Q: The target is the FKBP-type PPIase domain of trigger factor from Dehalococcoides mccartyi.

Target sequence: GDMLLMQVESTLNGEPYLNREDMQYSVREEAIYPAPGFGDCLVDMVAGEPKEFSIVFPEDHARAELAGKTAAFKVTVREIKEEKLP

Starting minibinder: NRARNRGEQSRRENLTPKQRLLLPLIIFALNRLQDLIESAARRGRRSREVRRLRDYYYKLADEFYENPSESIQESVERRLRRLIARVRAAQ

The two are predicted to dock like this:
């Protein structure tokens, strides 16, 4: 899988949630962090391309403070790297 | 101690050599833990236990992404290794 260096802006029901300038993230199907299905929303993104999308947390989510809420994301990919392990 | 931690807050590319080593290890471990938890859920492990494991996963991921300090990242890496071992032993 690809490793992304990305800027992430997000809100959870309108309140700040995850906001990072340089988030290093491994793209994975069925990713549950920062929200379930987040990795699937990043498929086929290219560097420099912003993308906006929303994810609704299930009502029975493990974190009560997230359950049933809507996370609105804006992601901008800065770099795409091949995933390597030391 | 506090001055060293504040220096790490200025830019991500200013990571210490230890943090540069830890970063990919933690990301790999987070992915591995998620895979193990979701595999356990597909195999029918009790939903209460799966929810608890997912909560631990979120907590560790939040700590890693929220705080760039070297000591926090070392703690997160250690706790991830231990949790992965526990989840594997329970399968």
């Amino acid at each position: 899988g690809d490793m992304l260096l990305m800027q992430v802006e997000s809100t959870l029901n309108g309140e700040p949630y995850l906001n990072r300038e340089d988030m290093q993230y491994s793209v994975r199907e069925e990713a549950i962090y920062p929200a379930p299905g987040f990795g699937d929303c990043l498929v086929d993104m290219v560097a420099g391309e912003p993308k906006e999308f929303s994810i609704v947390f299930p009502e029975d989510h493990a974190r009560a403070e997230l359950a049933g809420k809507t996370a609105a994301f804006k992601v901008t990919v800065r770099e795409i790297k091949e995933e390597k392990l030391p | 101690n506090r001055a060293r931690n504040r220096g790490e807050q200025s830019r991500r590319e200013n990571l210490t050599p230890k943090q540069r080593l830890l970063l990919p290890l933690i990301i790999f471990a987070l992915n591995r833990l998620q895979d193990l938890i979701e595999s356990a859920a597909r195999r029918g492990r009790r939903s209460r236990e799966v929810r608890r494991l997912r909560d631990y996963y979120y907590k560790l991921a939040d700590e890693f992404y929220e705080n760039p300090s070297e000591s926090i990242q070392e703690s997160v890496e250690r706790r991830l290794r231990r949790l992965i071992a526990r989840v594997r032993a329970a399968q």

A: All structures and outcomes here are predictions, so experiments might show something different.

Q: Binder L23, in helix 2, rests against target Q24. True or false: L23M would cost some binding.

A: False; predicted binding is retained. Methionine only grazes Q24, suggesting that a close fit here matters little. The parent sequence keeps leucine.

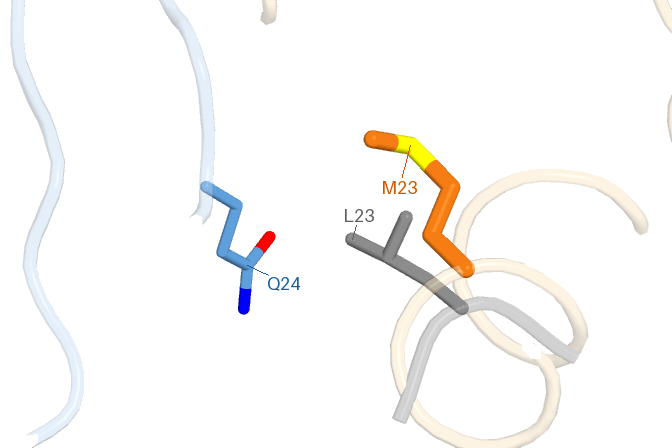
L23M beside target Q24, with the old side chain gray, the new one orange and target residues blue. These views use one predicted model apiece and draw its polar contacts as dashes; the text goes by what most predictions agree on, which may be fewer bonds.

Q: Binder D55, in helix 3, lies against target R63 and forms a salt bridge with it. Is D55G worse at binding than the parent sequence?

A: No, it is predicted to be equivalent. Glycine just brushes target A62 and R63, while binder D62 gains packing against target Y33, possibly compensating. D55 stays.

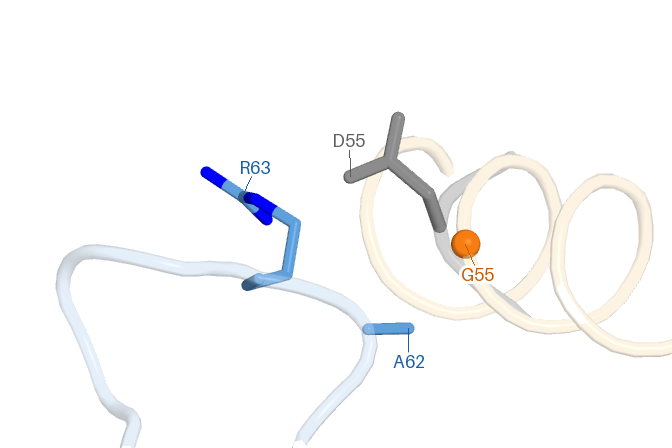
D55G with target A62 and R63.

Q: Quick sanity check on R12T, at a loop residue with no steady target contact, plus D55E, at that salt bridge: gain, loss, or wash?

A: A predicted wash. Threonine meets target D22, while glutamate loses the bridge to R63. The effects may be small or may cancel, and neither mutation is kept.

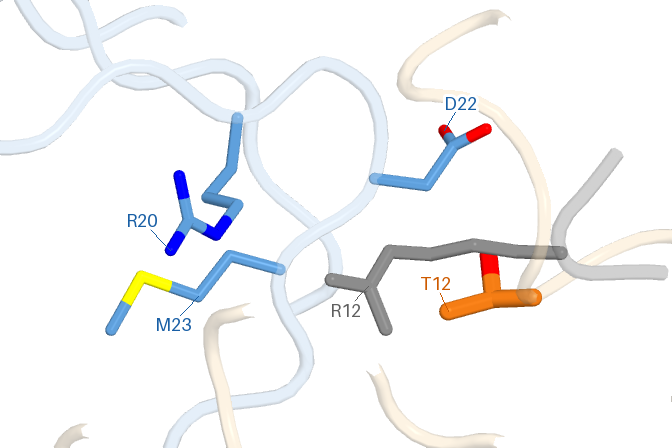
R12T with target R20, D22 and M23.

Q: Binder R54, in helix 3, skims target I32 and A62. True or false: R54E would cost some binding.

A: True, predicted binding drops, and R54 stays. The design has no reliable pose, but a negative charge may suit those nonpolar neighbors poorly.

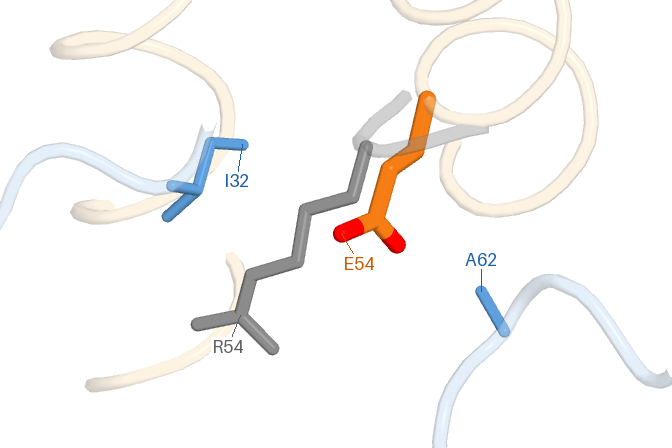
R54E with target I32 and A62.

Q: Binder Y57, in helix 3, sits against target I32 and Y33. Does Y57L bind worse than the parent sequence?

A: No, it is predicted to bind better and is carried forward. Leucine keeps only the I32 contact, and binder Q34 loses a hydrogen bond to the target E30 backbone. The contacts don't explain the gain, though a smaller side chain may fit more easily.

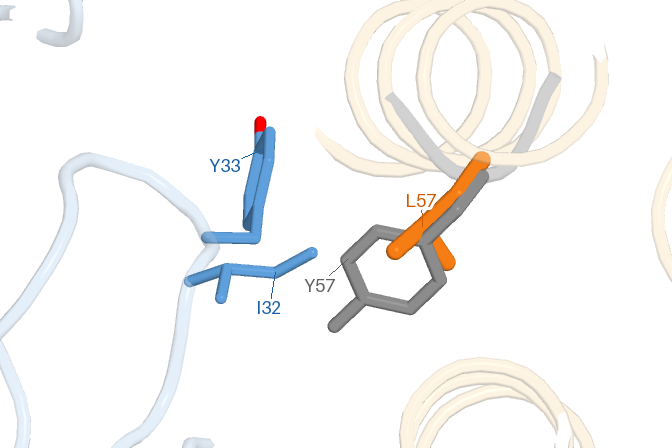
Y57L with target I32 and Y33.

Q: Binder E66, in helix 3, hardly reaches target R20. Is E66W a gain, loss, or wash?

A: A large predicted loss, so it is dropped. No dependable pose emerges; the bulky ring perhaps crowds the target around R20.

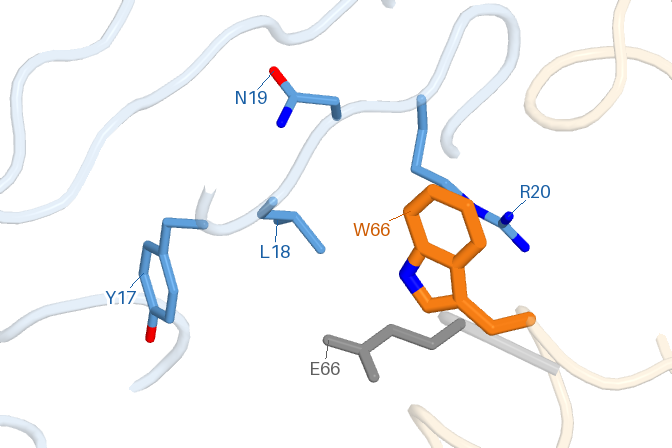
E66W laid onto the parent sequence's pose, with target Y17, L18, N19 and R20.

Q: Binder R12 now touches target L5 and sits near the like charge of target K81, while binder E66 still grazes R20. True or false: R12V with E66G would cost some binding.

A: False; predicted binding improves, and both join the parent sequence. Valine contacts target D22, and glycine's backbone hydrogen-bonds to R20. Less charge repulsion or the new bond could help, but neither mutation can be credited alone.

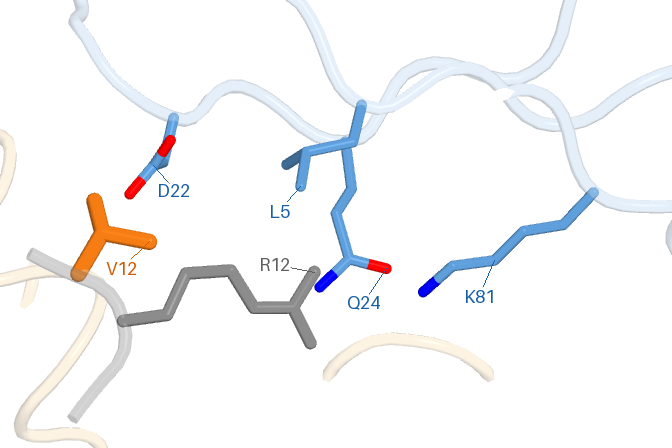
R12V with target L5, D22, Q24 and K81.

Q: Binder L21, in helix 2, makes no consistent target contact. Is L21I worse than the parent sequence?

A: Yes, modelled binding is weaker, so leucine stays. Isoleucine makes no consistent contact either, yet the pose shifts. Its branching near the backbone may disturb the helix.

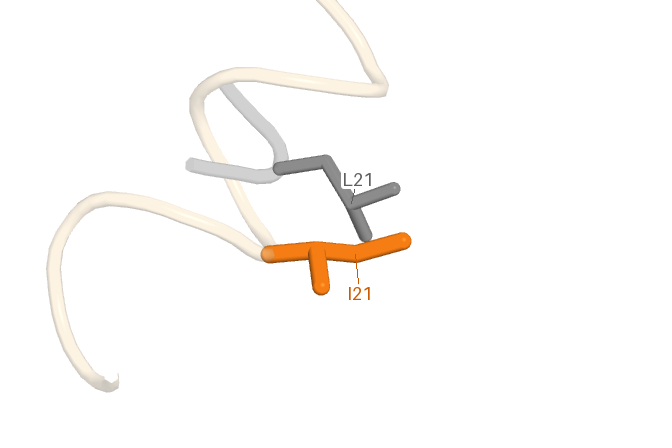
L21I, with no target residue close enough to show.

Q: Binder L57 leans on target I32. Quick check on L57P: gain, loss, or wash?

A: A large computed loss, with no trustworthy pose. Proline lacks the backbone hydrogen-bond donor a helix needs and probably distorts helix 3. Leucine remains.

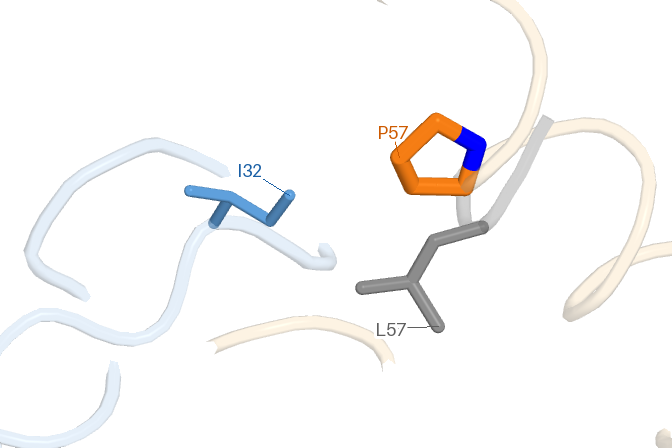
L57P with target I32.

Q: Binder N31, in helix 2, hydrogen-bonds to target S26 and, through its backbone, to target R28. True or false: N31Q would cost some binding.

A: True, predicted binding falls sharply, and N31 stays. Glutamine keeps the S26 bond and touches R28, but the backbone bond disappears, as does one between binder Y58 and target Y17. The extra length may unsettle the fit.

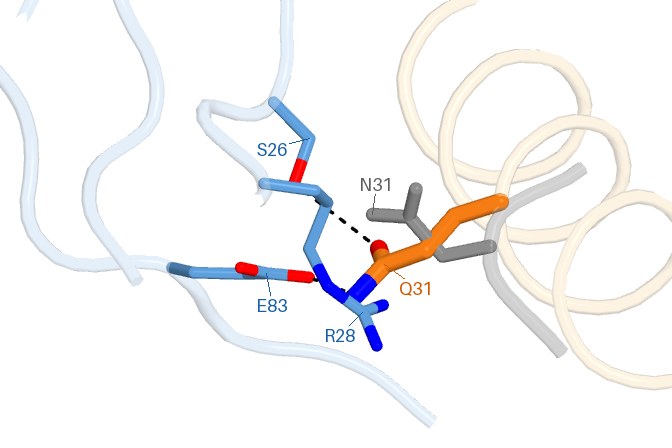
N31Q with target S26, R28 and E83.

Q: Binder S10, in the loop, has no stable contact, and binder E38, in helix 2, grazes target I32. Is S10M with E38N worse than the parent sequence?

A: No, it is predicted to be better, and both are kept. Asparagine nestles against I32 and hydrogen-bonds to the target E30 backbone. Methionine only brushes target D22, but neighboring binder Q9 gains hydrogen bonds to the target backbone. Removing a negative charge near E30 may help, though either mutation could be responsible.

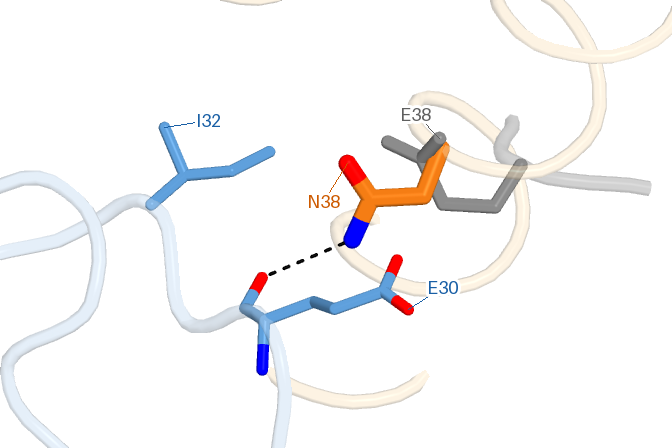
E38N with target E30 and I32.

Q: Binder I27, in helix 2, fits against target M3, Q24 and S26. I27K: gain, loss, or wash?

A: A heavy predicted loss, without a credible pose. Lysine probably buries a charge where nonpolar packing is needed. Isoleucine stays.

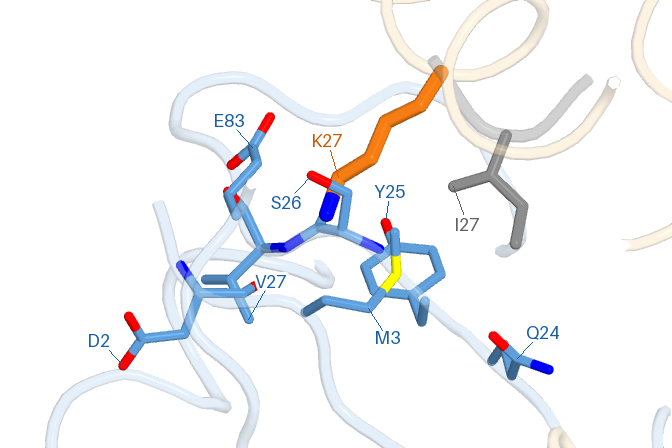
I27K laid onto the parent sequence's pose, with target residues including M3, Q24 and S26.

Q: Binder N38 engages target E30 and I32, and binder A61, in helix 3, touches target Y33. True or false: N38R with A61F would cost some binding.

A: True, expected binding is far weaker, and neither is kept. The pose is uncertain. Both side chains grow, so either could crowd the target's loop.

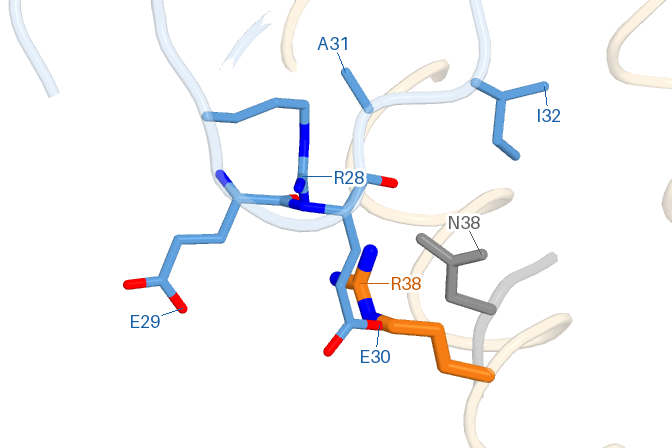
N38R laid onto the parent sequence's pose, with target R28 through I32.

Q: Binder R54 now makes only glancing contact with target I32. Does R54I bind worse than the parent sequence?

A: No, predicted binding improves, and it is carried forward. Isoleucine settles against target I32 and A62, while binder L57 and D62 gain packing with target Y33. This patch seems to prefer a hydrophobic side chain to either charge.

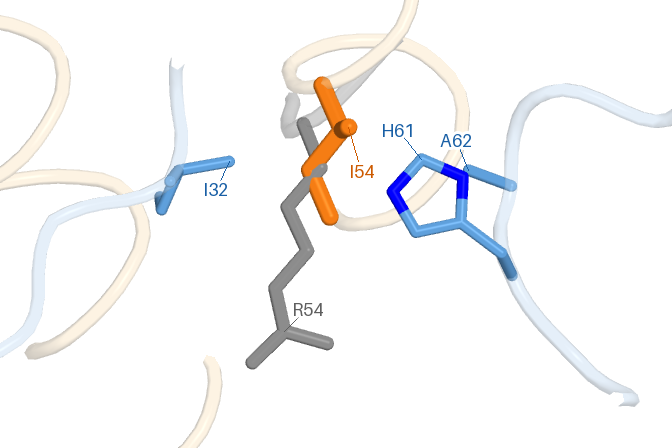
R54I with target I32, H61 and A62.

Q: Binder Q9, in the loop, touches target R20 and hydrogen-bonds to the backbone of target N19 and E21. Sanity check on Q9K: gain, loss, or wash?

A: A computed wash, so Q9 stays. Lysine loses those bonds and scarcely reaches N19, suggesting that they add little.

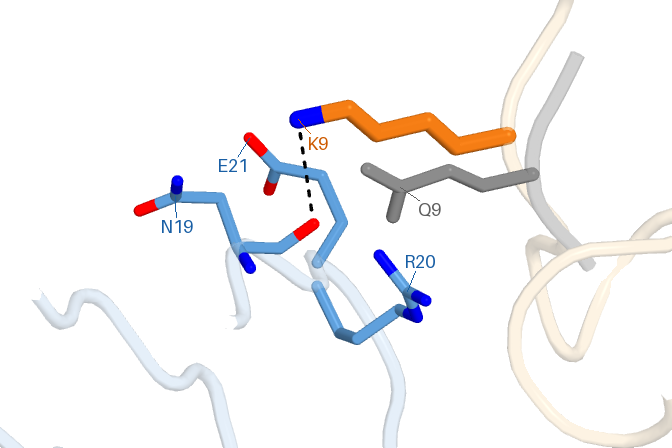
Q9K with target N19, R20 and E21.

Q: Binder M10 brushes target D22, and binder N31 bonds to target S26 and R28. True or false: M10Y with N31D would cost some binding.

A: True, the predicted loss is large, and both are dropped. The binder adopts a different pose, where tyrosine has no lasting contact and aspartate forms a salt bridge with target R20. Given N31Q, position 31 is the likelier cause, but this design doesn't isolate it.

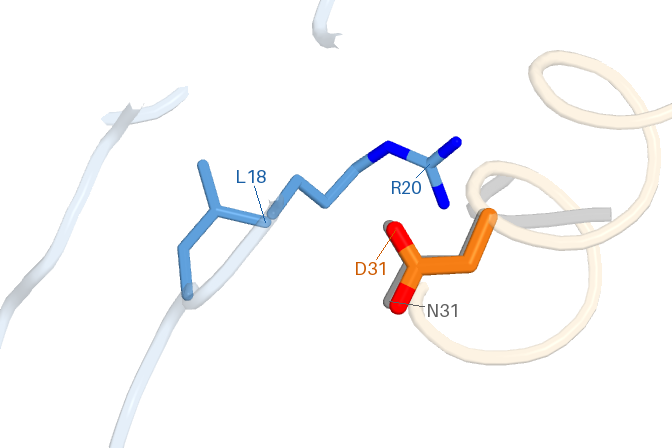
N31D, with the old binder laid onto the new pose, beside target L18 and R20.

Q: Which design ranks best overall?

A: The one carrying S10M, R12V, E38N, R54I, Y57L and E66G, which is predicted to bind far better than the start.

Final sequence: NRARNRGEQMRVENLTPKQRLLLPLIIFALNRLQDLINSAARRGRRSREVRRLIDYLYKLADEFYGNPSESIQESVERRLRRLIARVRAAQ

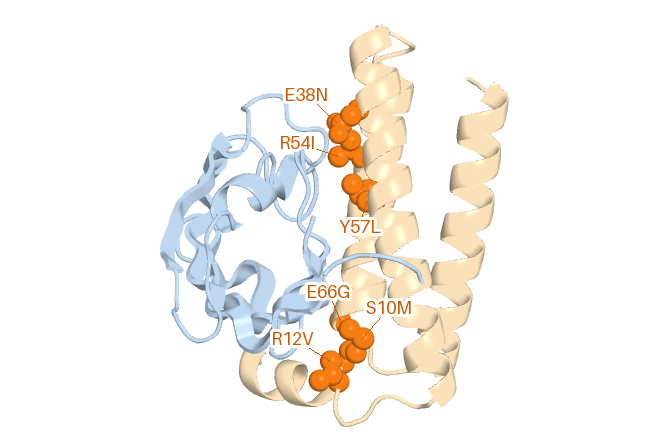
The final complex, with the target pale blue, the binder pale orange and side chains that differ from the start as orange spheres.

Q: What does this target want from a binder?

A: The predictions favor hydrophobic packing around target I32 and Y33, supplied by binder I54 and L57. Binder Y58 and Y65 add aromatic contacts and hydrogen bonds, though neither is varied. On helix 2, the favored choices are nonpolar I27 against target M3 and Q24, and asparagine at 31 beside target S26. Binder D35 and R42, also unvaried, pair with target R28 and E30.

Binder V12, N38 and G66 appear in improved designs, each alongside another mutation, while positions 9, 23 and 55 tolerate the substitutions tried. The predictions argue against lysine at 27, glutamine at 31, glutamate at 54, isoleucine at 21, proline at 57 and tryptophan at 66, and against the pairs N38R with A61F and M10Y with N31D.